Designing a minibinder against ribonuclease H

The target is ribonuclease H from Candidatus Woesebacteria.

Target sequence: MPHYSVLEVFTDGGSRGNPGPGASSFIAYKDNSKLYEHSYFLKNTTNNIAEYFALLMAVYWLTKNVDLKNISKCTFHLDSELVVKQMTGEYKIKNQKLKEIAIEIKKLLPLFGDNYNFVHINREKNVEADLLVNKEIDENI

Starting binder: QLTINQEFALVPLRAVHGIRKKYFKRMKELKAEGSPEAKKEYAEIEKELDEMKEMRSGILSTLGLPDSYEMPN

This is the structural model for those sequences.
């Protein structure tokens, strides 16, 4: 039976203050089942840096733990319009720190072939990833 | 051998290394130029590096590394 799987990935990052204590999180679903979730504490960060690290961590984990040849589509869902538009090339990345993180992401994306995209979603559709961020921050401050 | 949290810490550490490497190179160029505009940019880079200091320290701590650690090229 020929089939390919679909990945839905939700990322979030945030900080308390700009800069301040923050965290990055992602949740990966494969064919509507939760595959993995993770969060990481960033002792002092900005919202945009944390959001970019969340995407980088998600992309990295997938390249190490999923056979991407069997994936027909991987959709990255972000509630950051800025990050989505910067990753699609609609906006230029002028901030040097964000540009360097984006470079690391872009080194890994060819492993997905053409089978990925980035989608901006409303915050209310990203509640699980947001809860992971807040829990991670609360546990570390 | 590494915990999962240590594996994920290597990811932001590599990005932070790239940022620092480019900033240090730019600071050398700006010091050699020495114009008022170059001095302003140099100070801005110092501020950016200072703002990353605690984040970098936290990442290094996850890896069991001291703040003095410098990633090899």
């Amino acid at each position: 039976m020929p089939h390919y799987s679909v990945l839905e990935v939700f990322t979030d990052g945030g900080s308390r203050g700009n800069p301040g204590p923050g965290a990055s999180s992602f949740i990966a679903y494969k064919d509507n089942s939760k595959l993995y979730e993770h969060s990481y504490f960033l002792k002092n960060t900005t919202n945009n840096i944390a959001e970019y690290f969340a995407l980088l961590m998600a992309v990295y984990w997938l390249t190490k733990n999923v056979d991407l040849k069997n994936i027909s589509k991987c959709t990255f869902h972000l509630d950051s319009e800025l990050v989505v538009k910067q990753m699609t090339g609609e906006y230029k990345i002028k901030n040097q720190k964000l540009k360097e993180i984006a470079i690391e992401i872009k080194k890994l994306l060819p492993l997905f072939g053409d089978n990925y995209n980035f989608v901006h979603i409303n915050r209310e559709k990203n509640v699980e990833a947001d809860l992971l961020v807040n829990k991670e921050i609360d546990e570390n401050i | 051998q590494l915990t999962i949290n240590q594996e994920f810490a290597l990811v932001p550490l590599r990005a932070v290394h790239g940022i620092r490497k480019k900033y240090f190179k730019r600071m050398k160029e700006l010091k050699a130029e020495g114009s008022p505009e170059a001095k302003k940019e140099y100070a801005e880079i110092e501020k950016e590096l200072d703002e990353m200091k605690e984040m970098r320290s936290g990442i290094l701590s996850t890896l069991g590394l001291p703040d003095s650690y410098e990633m090899p090229n």

Every structure and change in binding described here is a computational prediction, not a laboratory measurement.

1. What does I19A, in the binder's first helix, do? Result: predicted binding is greatly reduced. I19 rests against target K97 and E100. Alanine still reaches both, along with Q96, so the contacts alone explain little, but its smaller side chain probably fills the space less well. Isoleucine stays.

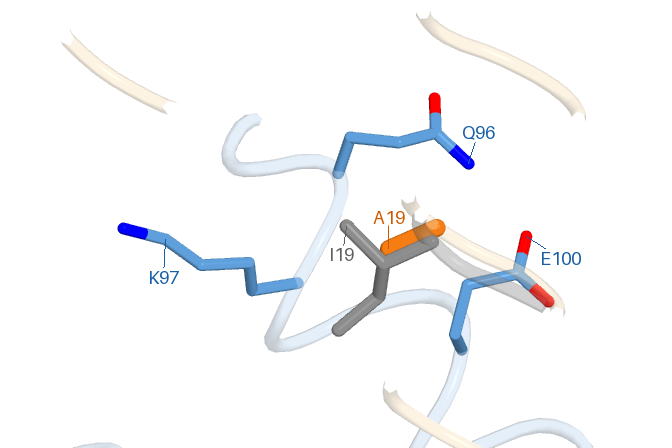
I19A beside target Q96, K97 and E100, with the old side chain in gray, the new one in orange and target residues in blue. These views use one predicted model apiece and draw its polar contacts as dashes; a bond that most other predictions lack is treated as absent in the text.

2. How does A9F, in the same helix, fare? Result: it is predicted to be very harmful. A9 sits against target Y40, whereas with phenylalanine the binder cannot be placed reliably. There may be no room for a ring here, and alanine is retained.

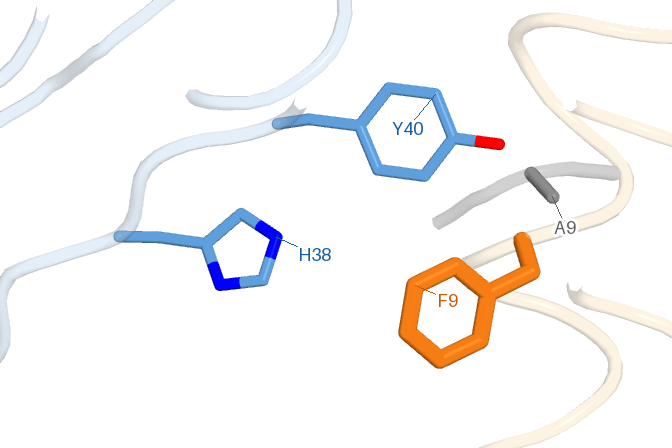
A9F with target H38 and Y40.

3. What if Y23F removes a hydroxyl group from the first helix? Result: the substitution is predicted to improve binding. Tyrosine contacts target Q96, while phenylalanine also meets K97, perhaps settling against the lysine's hydrocarbon stretch. Although binder R14 eases away from target E104 and binder E51 loses a backbone hydrogen bond with target N44, Y23F joins the best design so far.

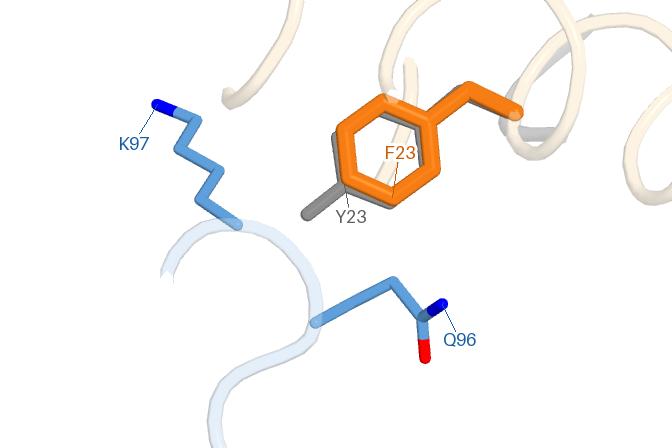
Y23F next to target Q96 and K97.

4. What happens when N5E puts an acid early in the first helix? Result: predicted binding is essentially unchanged. Both side chains lie against target Y40. Glutamate also comes near the like-charged target E136, with no evident net cost. The binder keeps N5.

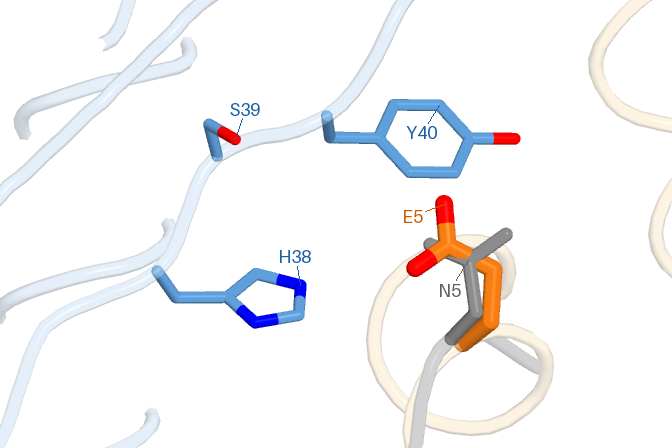
N5E alongside target H38, S39 and Y40.

5. How does the first helix respond to R14P? Result: this is predicted to impair binding severely. Arginine only grazes target E104, but proline makes no stable contact and the binder sits differently on the target. Proline lacks the backbone hydrogen that a helix relies on, so distortion is a likely cause. R14 remains.

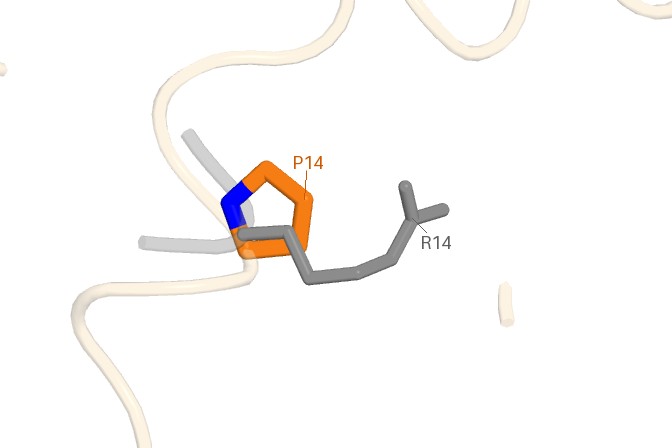
R14P, with the old binder overlaid on the new pose and no target residue near enough to draw.

6. What about I59L in the binder's second helix? Result: it is predicted to be harmless. Isoleucine brushes target Y40, and leucine makes fuller contact with it. Elsewhere some contacts form and others break, possibly balancing out, and the substitution is not carried forward.

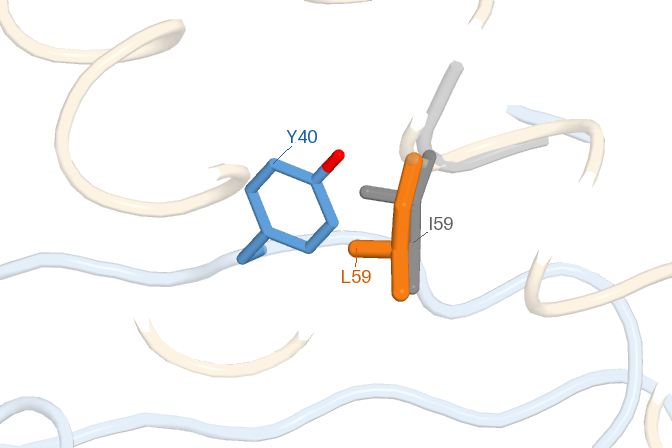
I59L beside target Y40.

7. What does an aromatic ring do in I19F? Result: predicted binding is reduced. Phenylalanine contacts target K97 and E100 as isoleucine does, but binder E48 loses its backbone hydrogen bond with target K97. Together with round 1, this suggests that the site suits a medium-sized aliphatic side chain. I19 is kept.

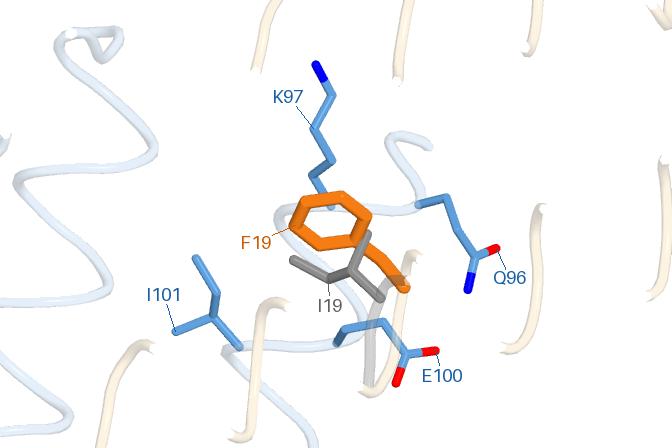
I19F among target Q96, K97, E100 and I101.

8. What follows when I59V shortens that second-helix side chain? Result: predicted binding is sharply reduced. Valine, like isoleucine, only skims target Y40, while binder M55 loses contact with target I49. Since leucine is tolerated, the missing carbon may help support neighbouring side chains, though the direct contacts do not explain so large an effect. I59 stays.

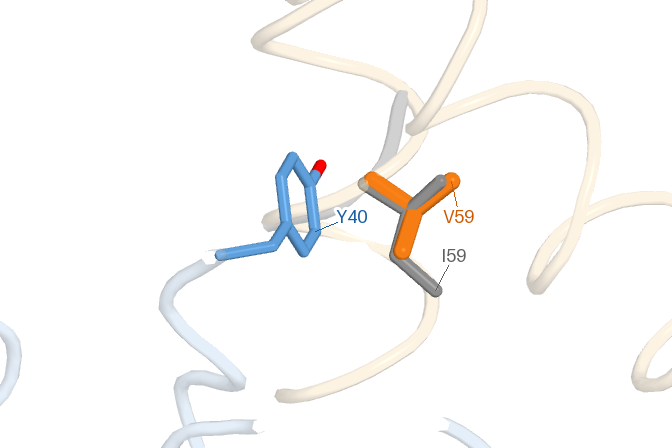
I59V with target Y40.

9. How does the charge reversal E51R play out in the second helix? Result: it is predicted to be highly harmful. E51 lightly touches target N44 and K97, and the arginine variant yields no dependable placement. Repulsion from the positive K97 is a plausible reason. Glutamate is retained.

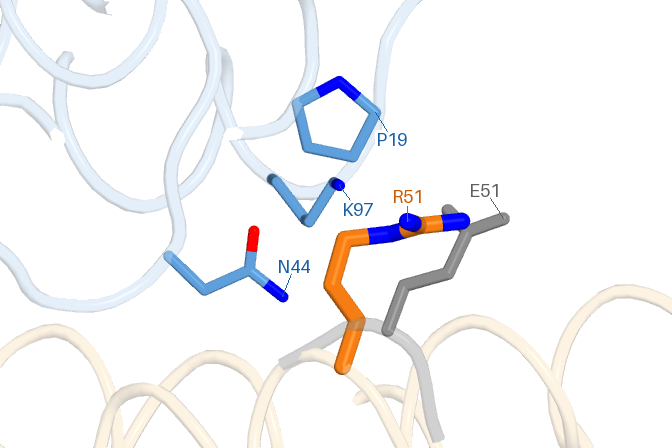
E51R near target P19, N44 and K97.

10. What comes of P12M, in the middle of the first helix? Result: predicted binding is improved. Proline contacts target Y40 and F53, and methionine extends that reach to M57. Nearby, binder I4 meets target W61, and binder N5 and E7 gain hydrogen bonds to target H38 and Y60, respectively, although binder F8 parts from target Y36, among other losses. A flexible hydrophobic chain may fill this nonpolar patch better, and removing proline may also relax the helix. P12M joins Y23F in the best design so far.

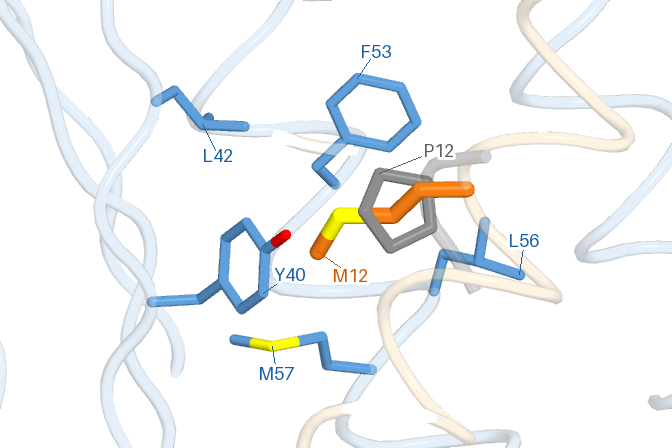
P12M with target Y40, L42, F53, L56 and M57.

11. What is the effect of V11R, one position earlier? Result: predicted binding is about the same. Arginine lies against target L56 and Y60 just as valine does, presumably using the nonpolar part of its long side chain. The design continues with V11.

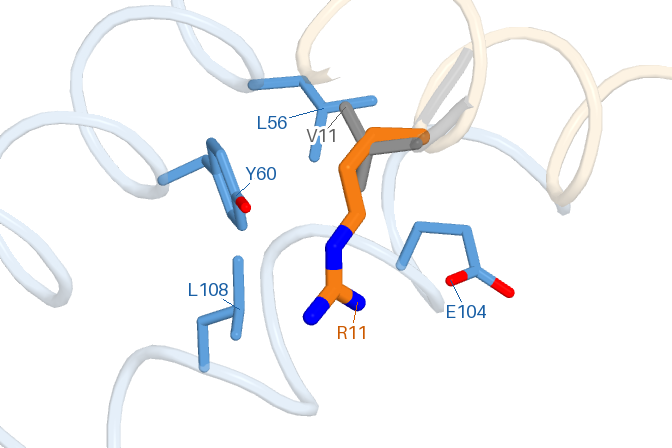
V11R beside target L56, Y60, E104 and L108.

12. What if E7A trims a glutamate from the first helix? Result: the change is predicted to be harmless. Alanine gives up the hydrogen bond to target Y60 but still touches that residue, suggesting that the bond adds little overall. With no clear gain, E7 stays.

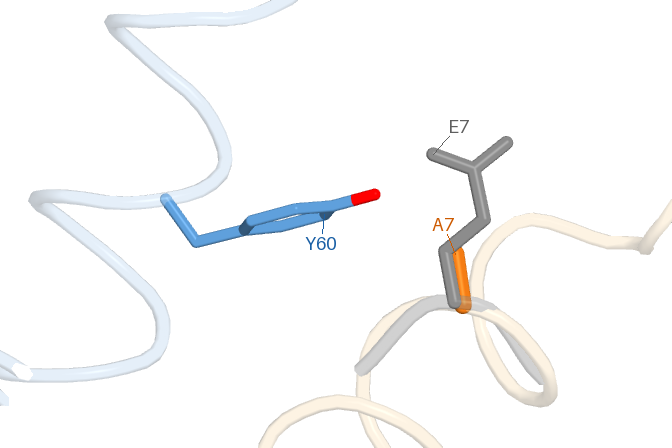
E7A next to target Y60.

13. How does E54Y fare in the second helix? Result: it leaves predicted binding effectively unchanged. Tyrosine takes over glutamate's contact with target N44, while binder M55 loses touch with target T45. The ring finds no new partner on this polar loop, and E54 is kept.

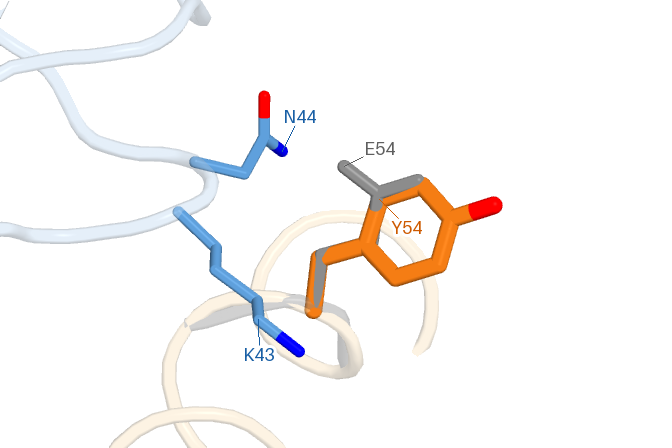
E54Y alongside target K43 and N44.

14. What happens when A15L enlarges a first-helix side chain? Result: it is predicted to impair binding. Alanine nestles against target F53 and I101. Leucine keeps I101 but trades F53 for E100 and E104, and binder F8 and A9 lose contact with target F26 and Y40, respectively. The added bulk may nudge the helix out of place while putting a greasy group beside acids. A15 remains.

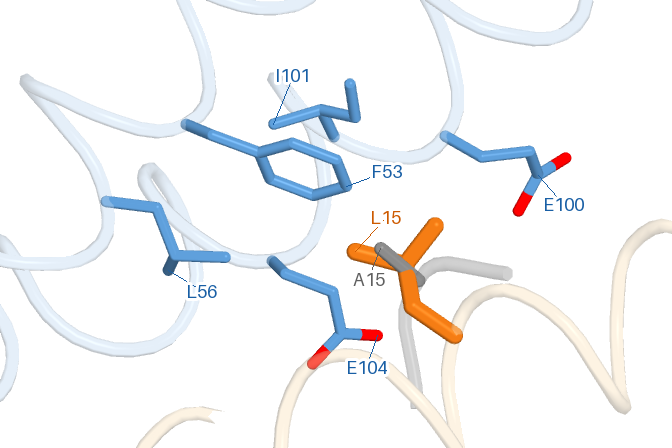
A15L among target F53, L56, E100, I101 and E104.

15. What does restoring the hydroxyl with F23Y do, now that the binder carries M12? Result: it is predicted to be harmless. This time tyrosine contacts both target Q96 and K97, as phenylalanine does, although binder E48 loses its packing and backbone hydrogen bond with K97. Reaching K97 may therefore matter more than the hydroxyl itself, which would also fit round 3. F23 is retained.

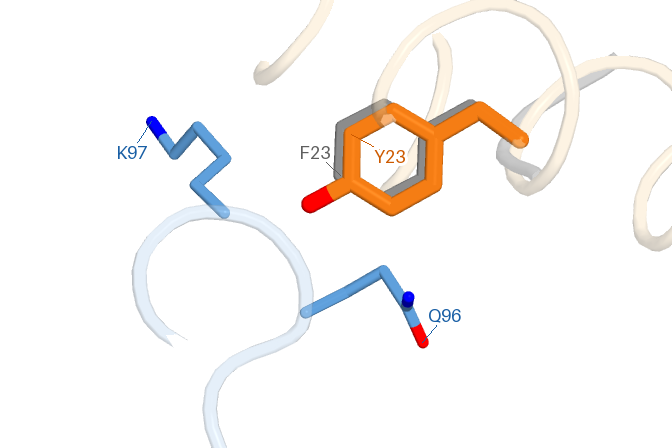
F23Y beside target Q96 and K97.

16. What about E7M, which swaps a first-helix acid for a nonpolar chain? Result: predicted binding is largely unchanged. Methionine leans on target Y60 without glutamate's hydrogen bond. As in round 12, that bond appears dispensable, but replacing it brings no advantage and E7 stays.

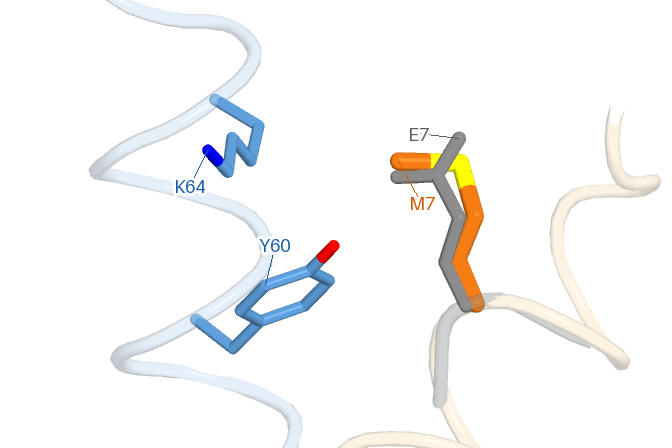
E7M with target Y60 and K64.

The best design overall carries P12M and Y23F, and its predicted binding is greatly improved over the start, with a confidently modelled interface.

Final binder: QLTINQEFALVMLRAVHGIRKKFFKRMKELKAEGSPEAKKEYAEIEKELDEMKEMRSGILSTLGLPDSYEMPN

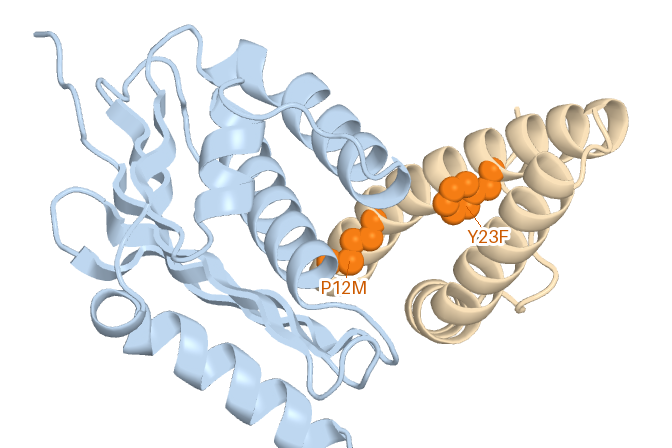
The whole final complex, with the target in pale blue, the binder in pale orange and the side chains changed by P12M and Y23F as orange spheres.

For this target, the predictions favor a binder that lays a hydrophobic helical face across the target's Y40, F53, M57, Y60 and W61. Binder F8 supplies an aromatic ring there, and methionine serves better than proline at position 12. From the second helix, binder M55 covers target L42, I49 and F53, while binder T62 hydrogen bonds to target Y40. The roles of F8, M55 and T62 rest on modelled contacts alone, since none is substituted.

Around target Q96, K97 and E100, the predictions favor isoleucine at binder position 19 and an aromatic ring at 23, where phenylalanine and tyrosine do about equally well once M12 is present. Complementary charges border this patch, with binder K22 pairing with target E100 and binder E48 with target K97. Binder position 59 suits isoleucine or leucine, and positions 5, 7, 11 and 54 accept the substitutions tried without clear benefit.

The predictions also favor keeping small alanines at binder positions 9 and 15. The things to avoid are bulk at those sites, alanine or phenylalanine at 19, valine at 59, proline at 14 and a positively charged arginine at 51.